# A nanobody against PhnH: mutations across the interface

A methionine on a helix of the target, the phosphonate C-P lyase system protein PhnH, offers its flexible nonpolar side chain to both the loops and the framework of a nanobody. All structures here are computed, as are the effects of mutations on binding, and none has been tested experimentally.

Target sequence: MDIGLDGGFADPVLQAQGSFRAIMDALANPGTPRQLVTPPSLHSSLPPGLASILLTLADHDTGLWLDDTLRADAGVLDFVNFHTGAGVVQEPGRAVFAFATGAAHLPRLDQFNLGTQEYPDRSTTIVLAVPALTGGERLITRGPGIKGHGHISPIGLLRDFVAQWSANRDLFPRGIDLLLVADGEVMGLPRSTRIEEGH

Starting nanobody: QVKLEESGGGLVQAGGSLRLSCAASGRTSSIILMGWFRQTPGKERELVAAINWRRGLTHYADSVKGRFTISRDNAKSTVYLQMNSLKPEDTAVYYCAALQKSVSELYWGPGTQVTVSS

Backbone model:
């Protein structure tokens, strides 16, 4: 079997290790971009950064929600099945991980699995591809992993993002978490991160 | 939901060794990754080592590769960090962290101080 020609990691052990670092660093330091190790070749509409995160985190016990672009691509479905064995779910509320190629393809945050008071960890982590992690409207961040305050300026966030995120934060310890991905980098926005309009 | 308890920190002379332990309790069945971070005052937390819970794959920061070894005991839901050939620059608070399947947020232990005297 030639893993390199099917869009997976060329050396799954070594390259998965690099993506572990990026994902854990991004979660430990919310709002800071970290470099992913991306697969060398893809024959589908799945962006390489999303593929990297999927290969690192998903397995056969994982329910995946895929946006319409990804779900319509048989190559993506074959990739998911071959490399992870994860089941694809139709409803956002059943997702462990949700993958979207752009904010226009993502439902509102409250449509995903928000978890419960008893099981807040049974919530969705959304992995959203965006055009860029910087260069957009400035937002102010606060919370665990942020000394004082920070700022982020991603391009291509969801409509009414600050309002949706504020509502999500008010559910704590319930809610969803967000990973933003662009150009082989990842930025983590855990549910505990406060986000406000910049002034 | 996941509680992490670290042990094994302390004061050691340069060239010495320490073994850190981190026991996870509570809802441990969905842990994907566990690892160790360290932090000095005024700096961001630095990933030191990580282990994939199911596959046993490991990752090390370049600064510790060859000197530190991460390992796990899945039956005890415990991860260990064997730290050999310690240097003064290894002085930091070491934090255990765990990532669960459905949460992108890391769960953190309270931290344990490691001090390496020259």
């Amino acid at each position: 079997m030639d893993i390199g020609l099917d869009g997976g990691f060329a050396d799954p052990v070594l390259q998965a290790q690099g993506s572990f670092r990026a994902i854990m660093d991004a979660l430990a330091n919310p709002g800071t971009p970290r470099q992913l190790v991306t697969p060398p070749s893809l024959h589908s509409s799945l962006p390489p950064g999303l593929a990297s995160i999927l290969l690192t985190l998903a397995d056969h016990d994982t329910g995946l929600w895929l946006d319409d672009t990804l779900r319509a691509d048989a190559g993506v479905l074959d990739f998911v099945n071959f490399h992870t064995g994860a089941g694809v779910v139709q409803e956002p509320g059943r997702a462990v991980f949700a993958f979207a190629t752009g904010a226009a393809h993502l439902p509102r945050l409250d449509q995903f699995n928000l978890g419960t008071q008893e099981y807040p960890d049974r919530s969705t982590t959304i992995v959203l591809a965006v055009p860029a992690l910087t260069g957009g409207e400035r937002l102010i961040t606060r919370g665990p992993g942020i000394k004082g305050h920070g700022h982020i300026s991603p391009i291509g966030l969801l409509r009414d993002f600050v309002a949706q995120w504020s509502a999500n934060r008010d559910l704590f310890p319930r809610g969803i978490d967000l990973l933003l991905v662009a150009d082989g980098e990842v930025m983590g926005l855990p549910r505990s991160t406060r986000i406000e309009e910049g002034h | 939901q996941v509680k992490l308890e670290e042990s094994g920190g302390g004061l050691v002379q340069a060239g010495g060794s320490l073994r850190l332990s981190c026991a996870a309790s509570g809802r441990t069945s969905s842990i994907i990754l566990m690892g160790w971070f360290r932090q000095t005052p005024g700096k961001e937390r630095e990933l030191v080592a990580a282990i994939n819970w199911r596959r046993g794959l490991t990752h090390y920061a370049d600064s510790v590769k060859g000197r530190f070894t991460i390992s796990r005991d899945n039956a005890k839901s415990t991860v260990y960090l064997q730290m050999n050939s310690l240097k003064p620059e290894d002085t930091a608070v070491y934090y255990c962290a765990a990532l669960q399947k459905s949460v992108s947020e890391l769960y953190w232990g309270p931290g344990t101080q490691v001090t390496v005297s020259s």

Numbering is sequential along each chain rather than by an antibody scheme. The methionine, target M24, forms a hydrophobic patch with F20, L27 and A28, which the binder covers with L33, F37, L99, L106 and W108. Around it, CDR2 reaches target Q17, R21 and D59, while CDR3 meets the target loop from D121 to S123 and the strand bearing D177.

## The hydrophobic patch and its polar rim

The first design changes L to V at position 33, R to S at position 54 and L to M at position 106, and is expected to be a much weaker binder than the start. Originally, both leucines rest on target M24, and binder R54 forms a salt bridge with target D59. The mutant cannot be placed reliably, so poorer packing and loss of the charge pair are only inferred causes.

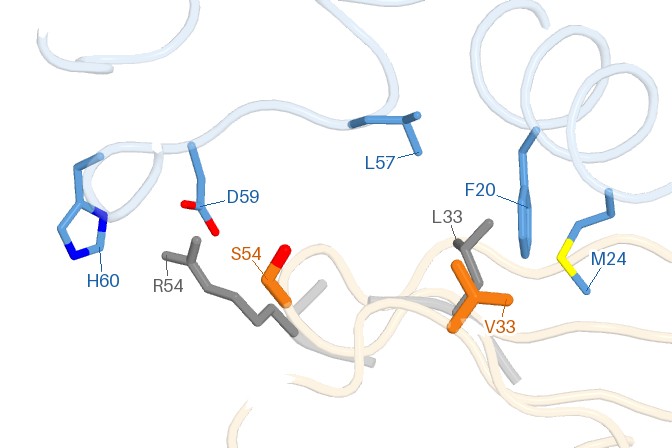
L to V at position 33 and R to S at position 54 near target F20, M24 and D59, with old side chains gray, new ones orange and target residues blue. The close-ups each come from a single predicted structure, whose polar contacts are dashed; the text follows the consensus of the predictions, so the two can differ.

The next design combines G to F at position 35, S to T at position 102 and S to G at position 104. It is expected to bind far more weakly than the start. Binder G35 grazes target M24, S102 hydrogen-bonds to the target's D121 loop, and S104 lies against target L27 and D177. The new arrangement is uncertain, but phenylalanine may crowd the patch, and glycine may loosen CDR3.

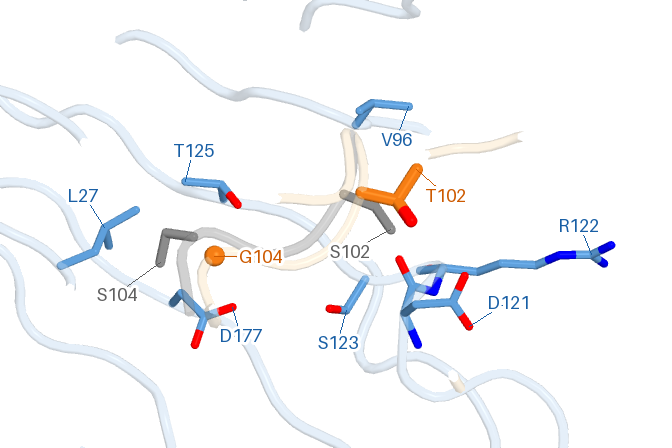
S to T at position 102 and S to G at position 104, laid onto the earlier pose beside target L27, D121, S123 and D177.

Changing G to N at position 35, R to S at position 55 and E to Y at position 105 also gives a much weaker predicted binder. At the start, binder G35 and R55 only brush the target, whereas E105 hydrogen-bonds to target S192. No dependable complex emerges. Disturbing that bond could be costly, as could placing a polar amide beside target M24.

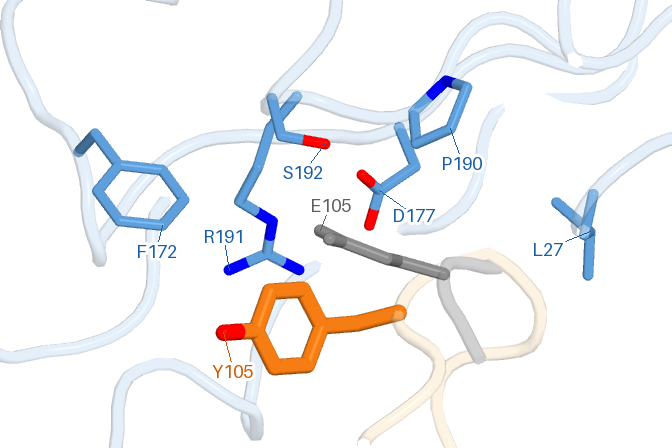
E to Y at position 105, with target D177, P190, R191 and S192.

With A to I at position 50, N to I at position 52 and R to S at position 54, the nanobody is expected to be a weaker binder. Binder A50 is at the edge of target M24, and N52 contacts target F20. Isoleucines might seem suited to these nonpolar neighbors, but their placement is unresolved. They may fit poorly or fail to offset the missing salt bridge from binder R54.

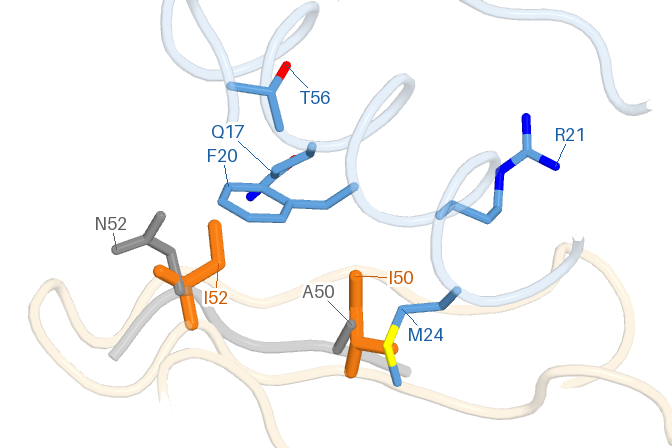
A to I at position 50 and N to I at position 52, near target F20, M24 and T56.

A design with L to Y at position 33, G to D at position 35 and L to I at position 106 is expected to be far weaker than the start. All the original residues face target M24. Although the mutant's geometry is unclear, burying an aspartate there would plausibly be expensive, and tyrosine may be too large for the leucine's place.

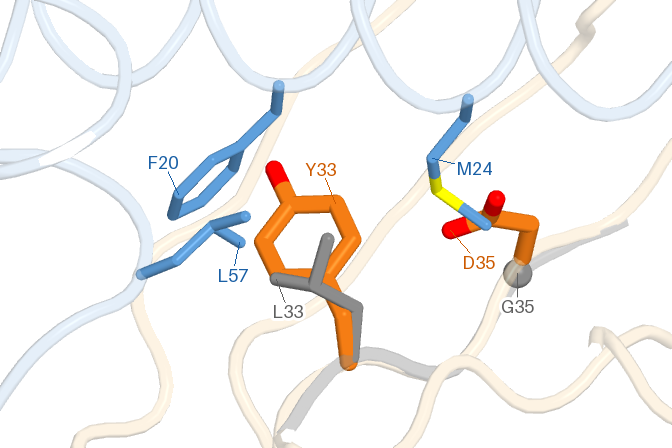
L to Y at position 33 and G to D at position 35, overlaid on the earlier pose with target F20, M24 and L57.

Next come N to Y at position 52, H to Q at position 59 and E to L at position 105, and a much weaker binder is expected. In the starting complex, binder N52 touches target F20, and H59 lies against target Q17 and R21, hydrogen-bonding to the Q17 backbone. Leucine cannot reproduce the bond from binder E105 to target S192, but without a trustworthy structure the cause remains open.

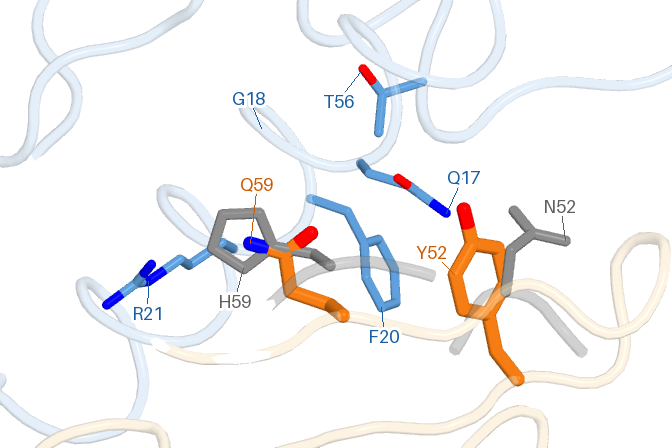
H to Q at position 59 and N to Y at position 52, beside target Q17, F20 and R21.

Mutating L to V at position 33, S to A at position 102 and L to I at position 106 is predicted to weaken binding greatly. Alanine lacks the hydroxyl that binder S102 offers to the backbone of target D121 and R122, and the beta-branched replacements may cover target M24 less well than leucine. Both explanations are tentative, since the binding mode is unsettled. The starting nanobody remains the best design so far.

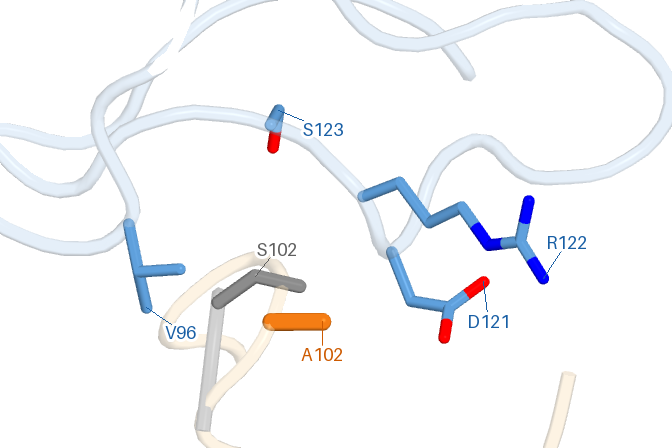
S to A at position 102, superimposed on the earlier pose with target D121, R122 and S123.

## The charged surfaces facing CDR2 and CDR3

The mutation of H to D at position 59 is expected to make a stronger binder. The aspartate gives up the hydrogen bond to the backbone of target Q17, but stays against Q17 and R21 and gains a salt bridge with R21. This charge pairing probably outweighs both the lost bond and the loss of packing between binder R54 and target D59. The design becomes the best so far, and binder D59 is carried forward.

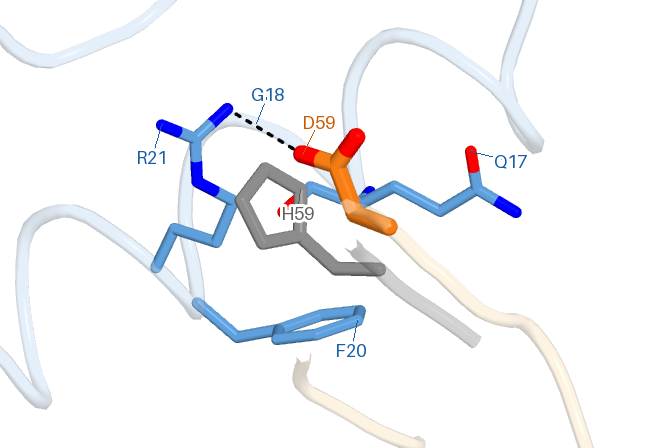
H to D at position 59, with target Q17, F20 and R21.

On this background, S to R at position 104 yields a weaker expected binder. The serine sits against target D177. The arginine has a backbone hydrogen bond to D177 but forms no salt bridge with it, lying instead against target D121 and R191. Repulsion from R191 is a likely penalty, showing how a site near acidic residues can still be a poor place for positive charge.

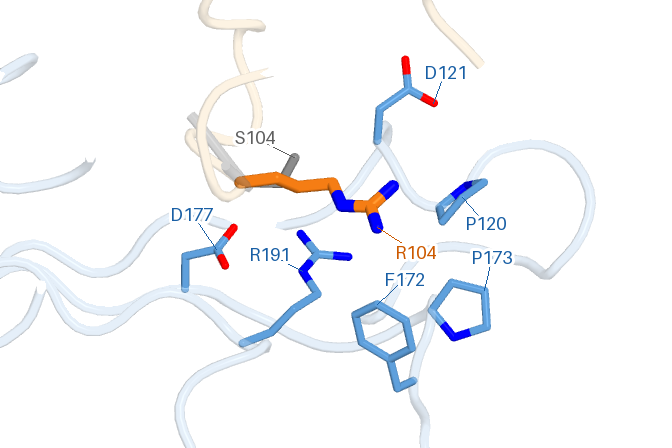
S to R at position 104, among target D121, D177 and R191.

Another design introduces A to K at position 50, N to Y at position 52 and D to T at position 59, and is expected to bind much more weakly than the best design so far. In that parent, binder A50 and N52 both contact target F20. The mutant has no well-defined orientation, but threonine cannot keep the salt bridge to target R21, and lysine and tyrosine may crowd F20.

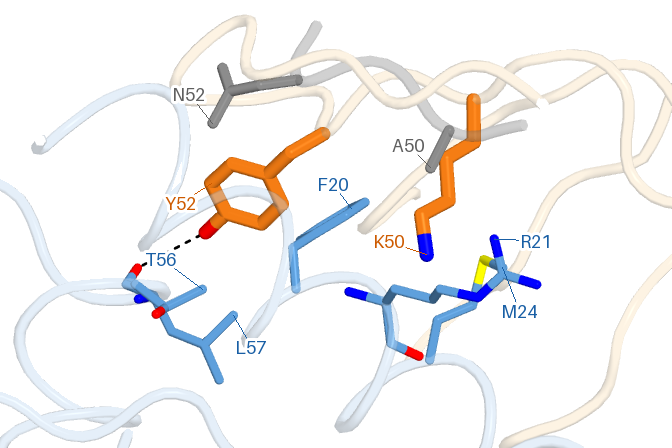
A to K at position 50 and N to Y at position 52, near target F20, R21 and M24.

Combining N to H at position 52, K to R at position 101 and V to P at position 103 gives what is expected to be a much stronger binder. Binder H52 keeps the contact with target F20 and adds a hydrogen bond to the backbone of target T56. Binder K101, paired with target D59 at the start, only skims the surface in the parent, whereas R101 bridges to target D59 and D61. Binder P103 settles against target D121, where the parent's valine makes only marginal contacts with target T125 and D177.

Elsewhere, binder I32 gains contact with target F97, binder R54 pairs with target D61, and binder R55 hydrogen-bonds to the backbone of target L55. Arginine's broad charged group may suit the neighboring aspartates, and proline may steady CDR3, but their contributions cannot be separated from that of histidine. All three mutations are retained.

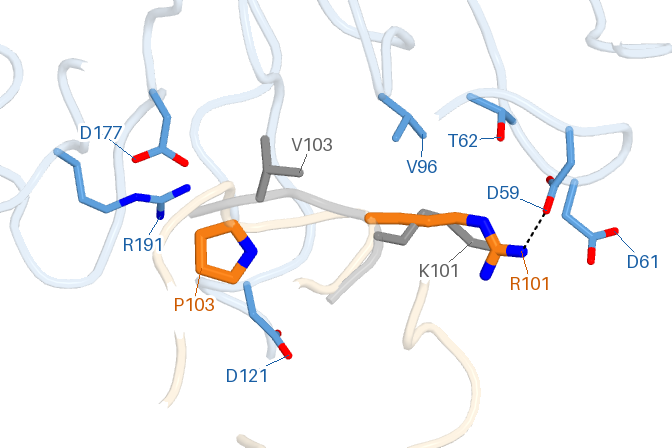
K to R at position 101 and V to P at position 103, with target D59, D61 and D121.

## CDR3 along the target's D121 loop and D177 strand

The following design carries A to Y at position 97, P to S at position 103 and L to E at position 106. A far weaker binder is expected than the best design so far. In the parent, binder A97 lightly touches target M24, P103 meets target D121, and L106 covers target M24, L27 and A28. The new contacts cannot be assigned, though a charged glutamate is probably a poor match for that nonpolar surface.

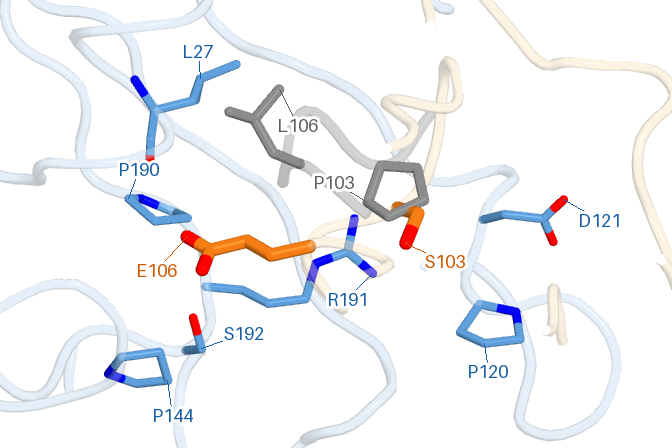
P to S at position 103 and L to E at position 106, with target L27, D121 and R191.

Changing R to N at position 27, S to H at position 102 and L to M at position 106 is expected to produce a much weaker binder. Binder N27 loses the arginine's salt bridge to target D121. Binder H102 leans on target V96 and R122 without the serine's hydrogen bonds to D121 and S123, and M106 no longer reaches target A28. New contacts from binder E44 to target N29 and from binder Y60 to target R21 apparently do not compensate.

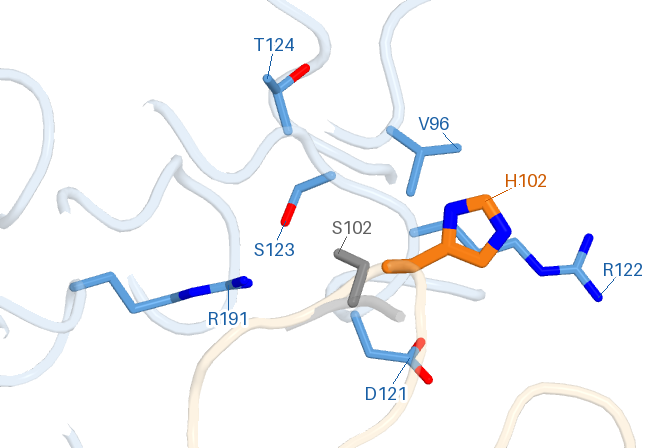
S to H at position 102, beside target V96, D121, R122 and S123.

With R to K at position 54, L to Q at position 57 and S to E at position 104, predicted binding is again far weaker. Binder K54 keeps the salt bridges to target D59 and D61, although binder R101 loses its bridge to target D59. Binder Q57 retains target F20 but loses V13. Binder E104 merely grazes target S192, giving up the serine's packing and hydrogen bonds at target T125 and D177, which suggests that a long side chain fits poorly here.

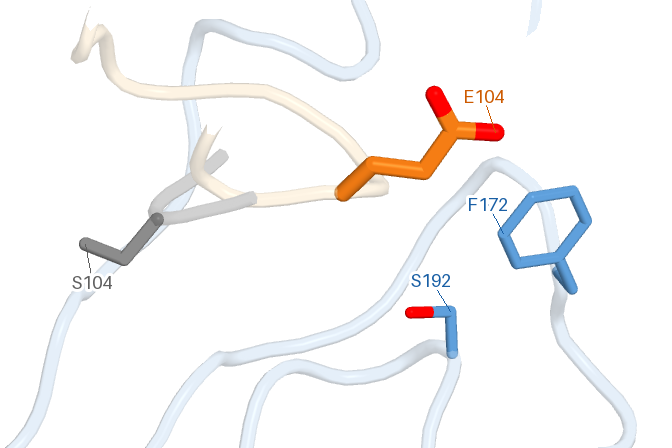
S to E at position 104, with the old binder laid onto the new pose near target F172 and S192.

A design with I to M at position 32, I to L at position 51 and S to T at position 102 is expected to be a stronger binder than the best design so far. Binder M32 keeps target L57 but loses F97, and L51 comes just within reach of target F20. Binder T102 preserves the hydrogen bond to the backbone of target D121 but not the bonding to S123, while binder S104 gains contact with target L27. These contacts do not clearly explain the improvement. Threonine at 102 also occurs in an earlier, much weaker predicted binder, so that outcome probably reflects the accompanying mutations or the background.

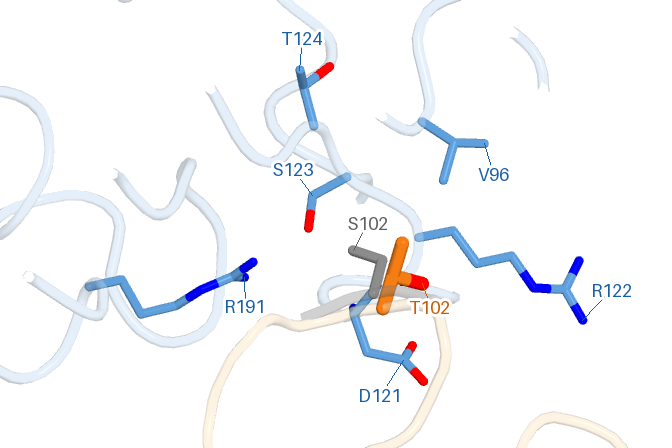
S to T at position 102, with target D121, R122 and S123.

## The interface as a whole

This last design is the best overall. It carries binder M32, L51, H52, D59, R101, T102 and P103, has a confidently modeled interface, and is expected to be a much stronger binder than the start.

Final nanobody: QVKLEESGGGLVQAGGSLRLSCAASGRTSSIMLMGWFRQTPGKERELVAALHWRRGLTDYADSVKGRFTISRDNAKSTVYLQMNSLKPEDTAVYYCAALQRTPSELYWGPGTQVTVSS

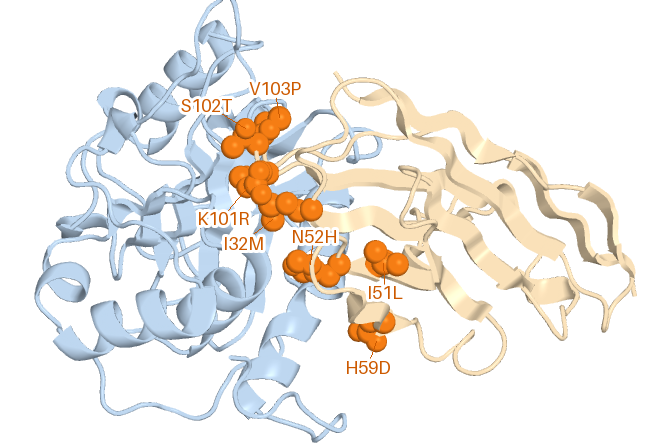
The final complex, with the target pale blue, the binder pale orange and side chains that differ from the start as orange spheres.

The predictions favor nonpolar cover for target F20, M24, L27 and A28, supplied by binder L33, F37, L99, L106 and W108. They also favor keeping binder positions 35, 50 and 97 small. Designs that enlarge these residues or replace L33 or L106 all fare worse, although each carries other mutations too.

Around the patch, the predictions favor complementary charges. The clearest case is aspartate at binder position 59 opposite target R21, the only gain isolated by a single mutation. Combined mutations support arginines at binder positions 54 and 101 facing target D59 and D61, and histidine at 52 contacting target F20 and the T56 backbone.

Along CDR3, the favored residues are compact: serine or threonine at 102 to bond with the backbone of target D121, proline at 103, and serine at 104 against target T125 and D177. The predictions argue against long charged side chains at 104, removal of the hydroxyl at 102, and added bulk or charge over the target's central methionine.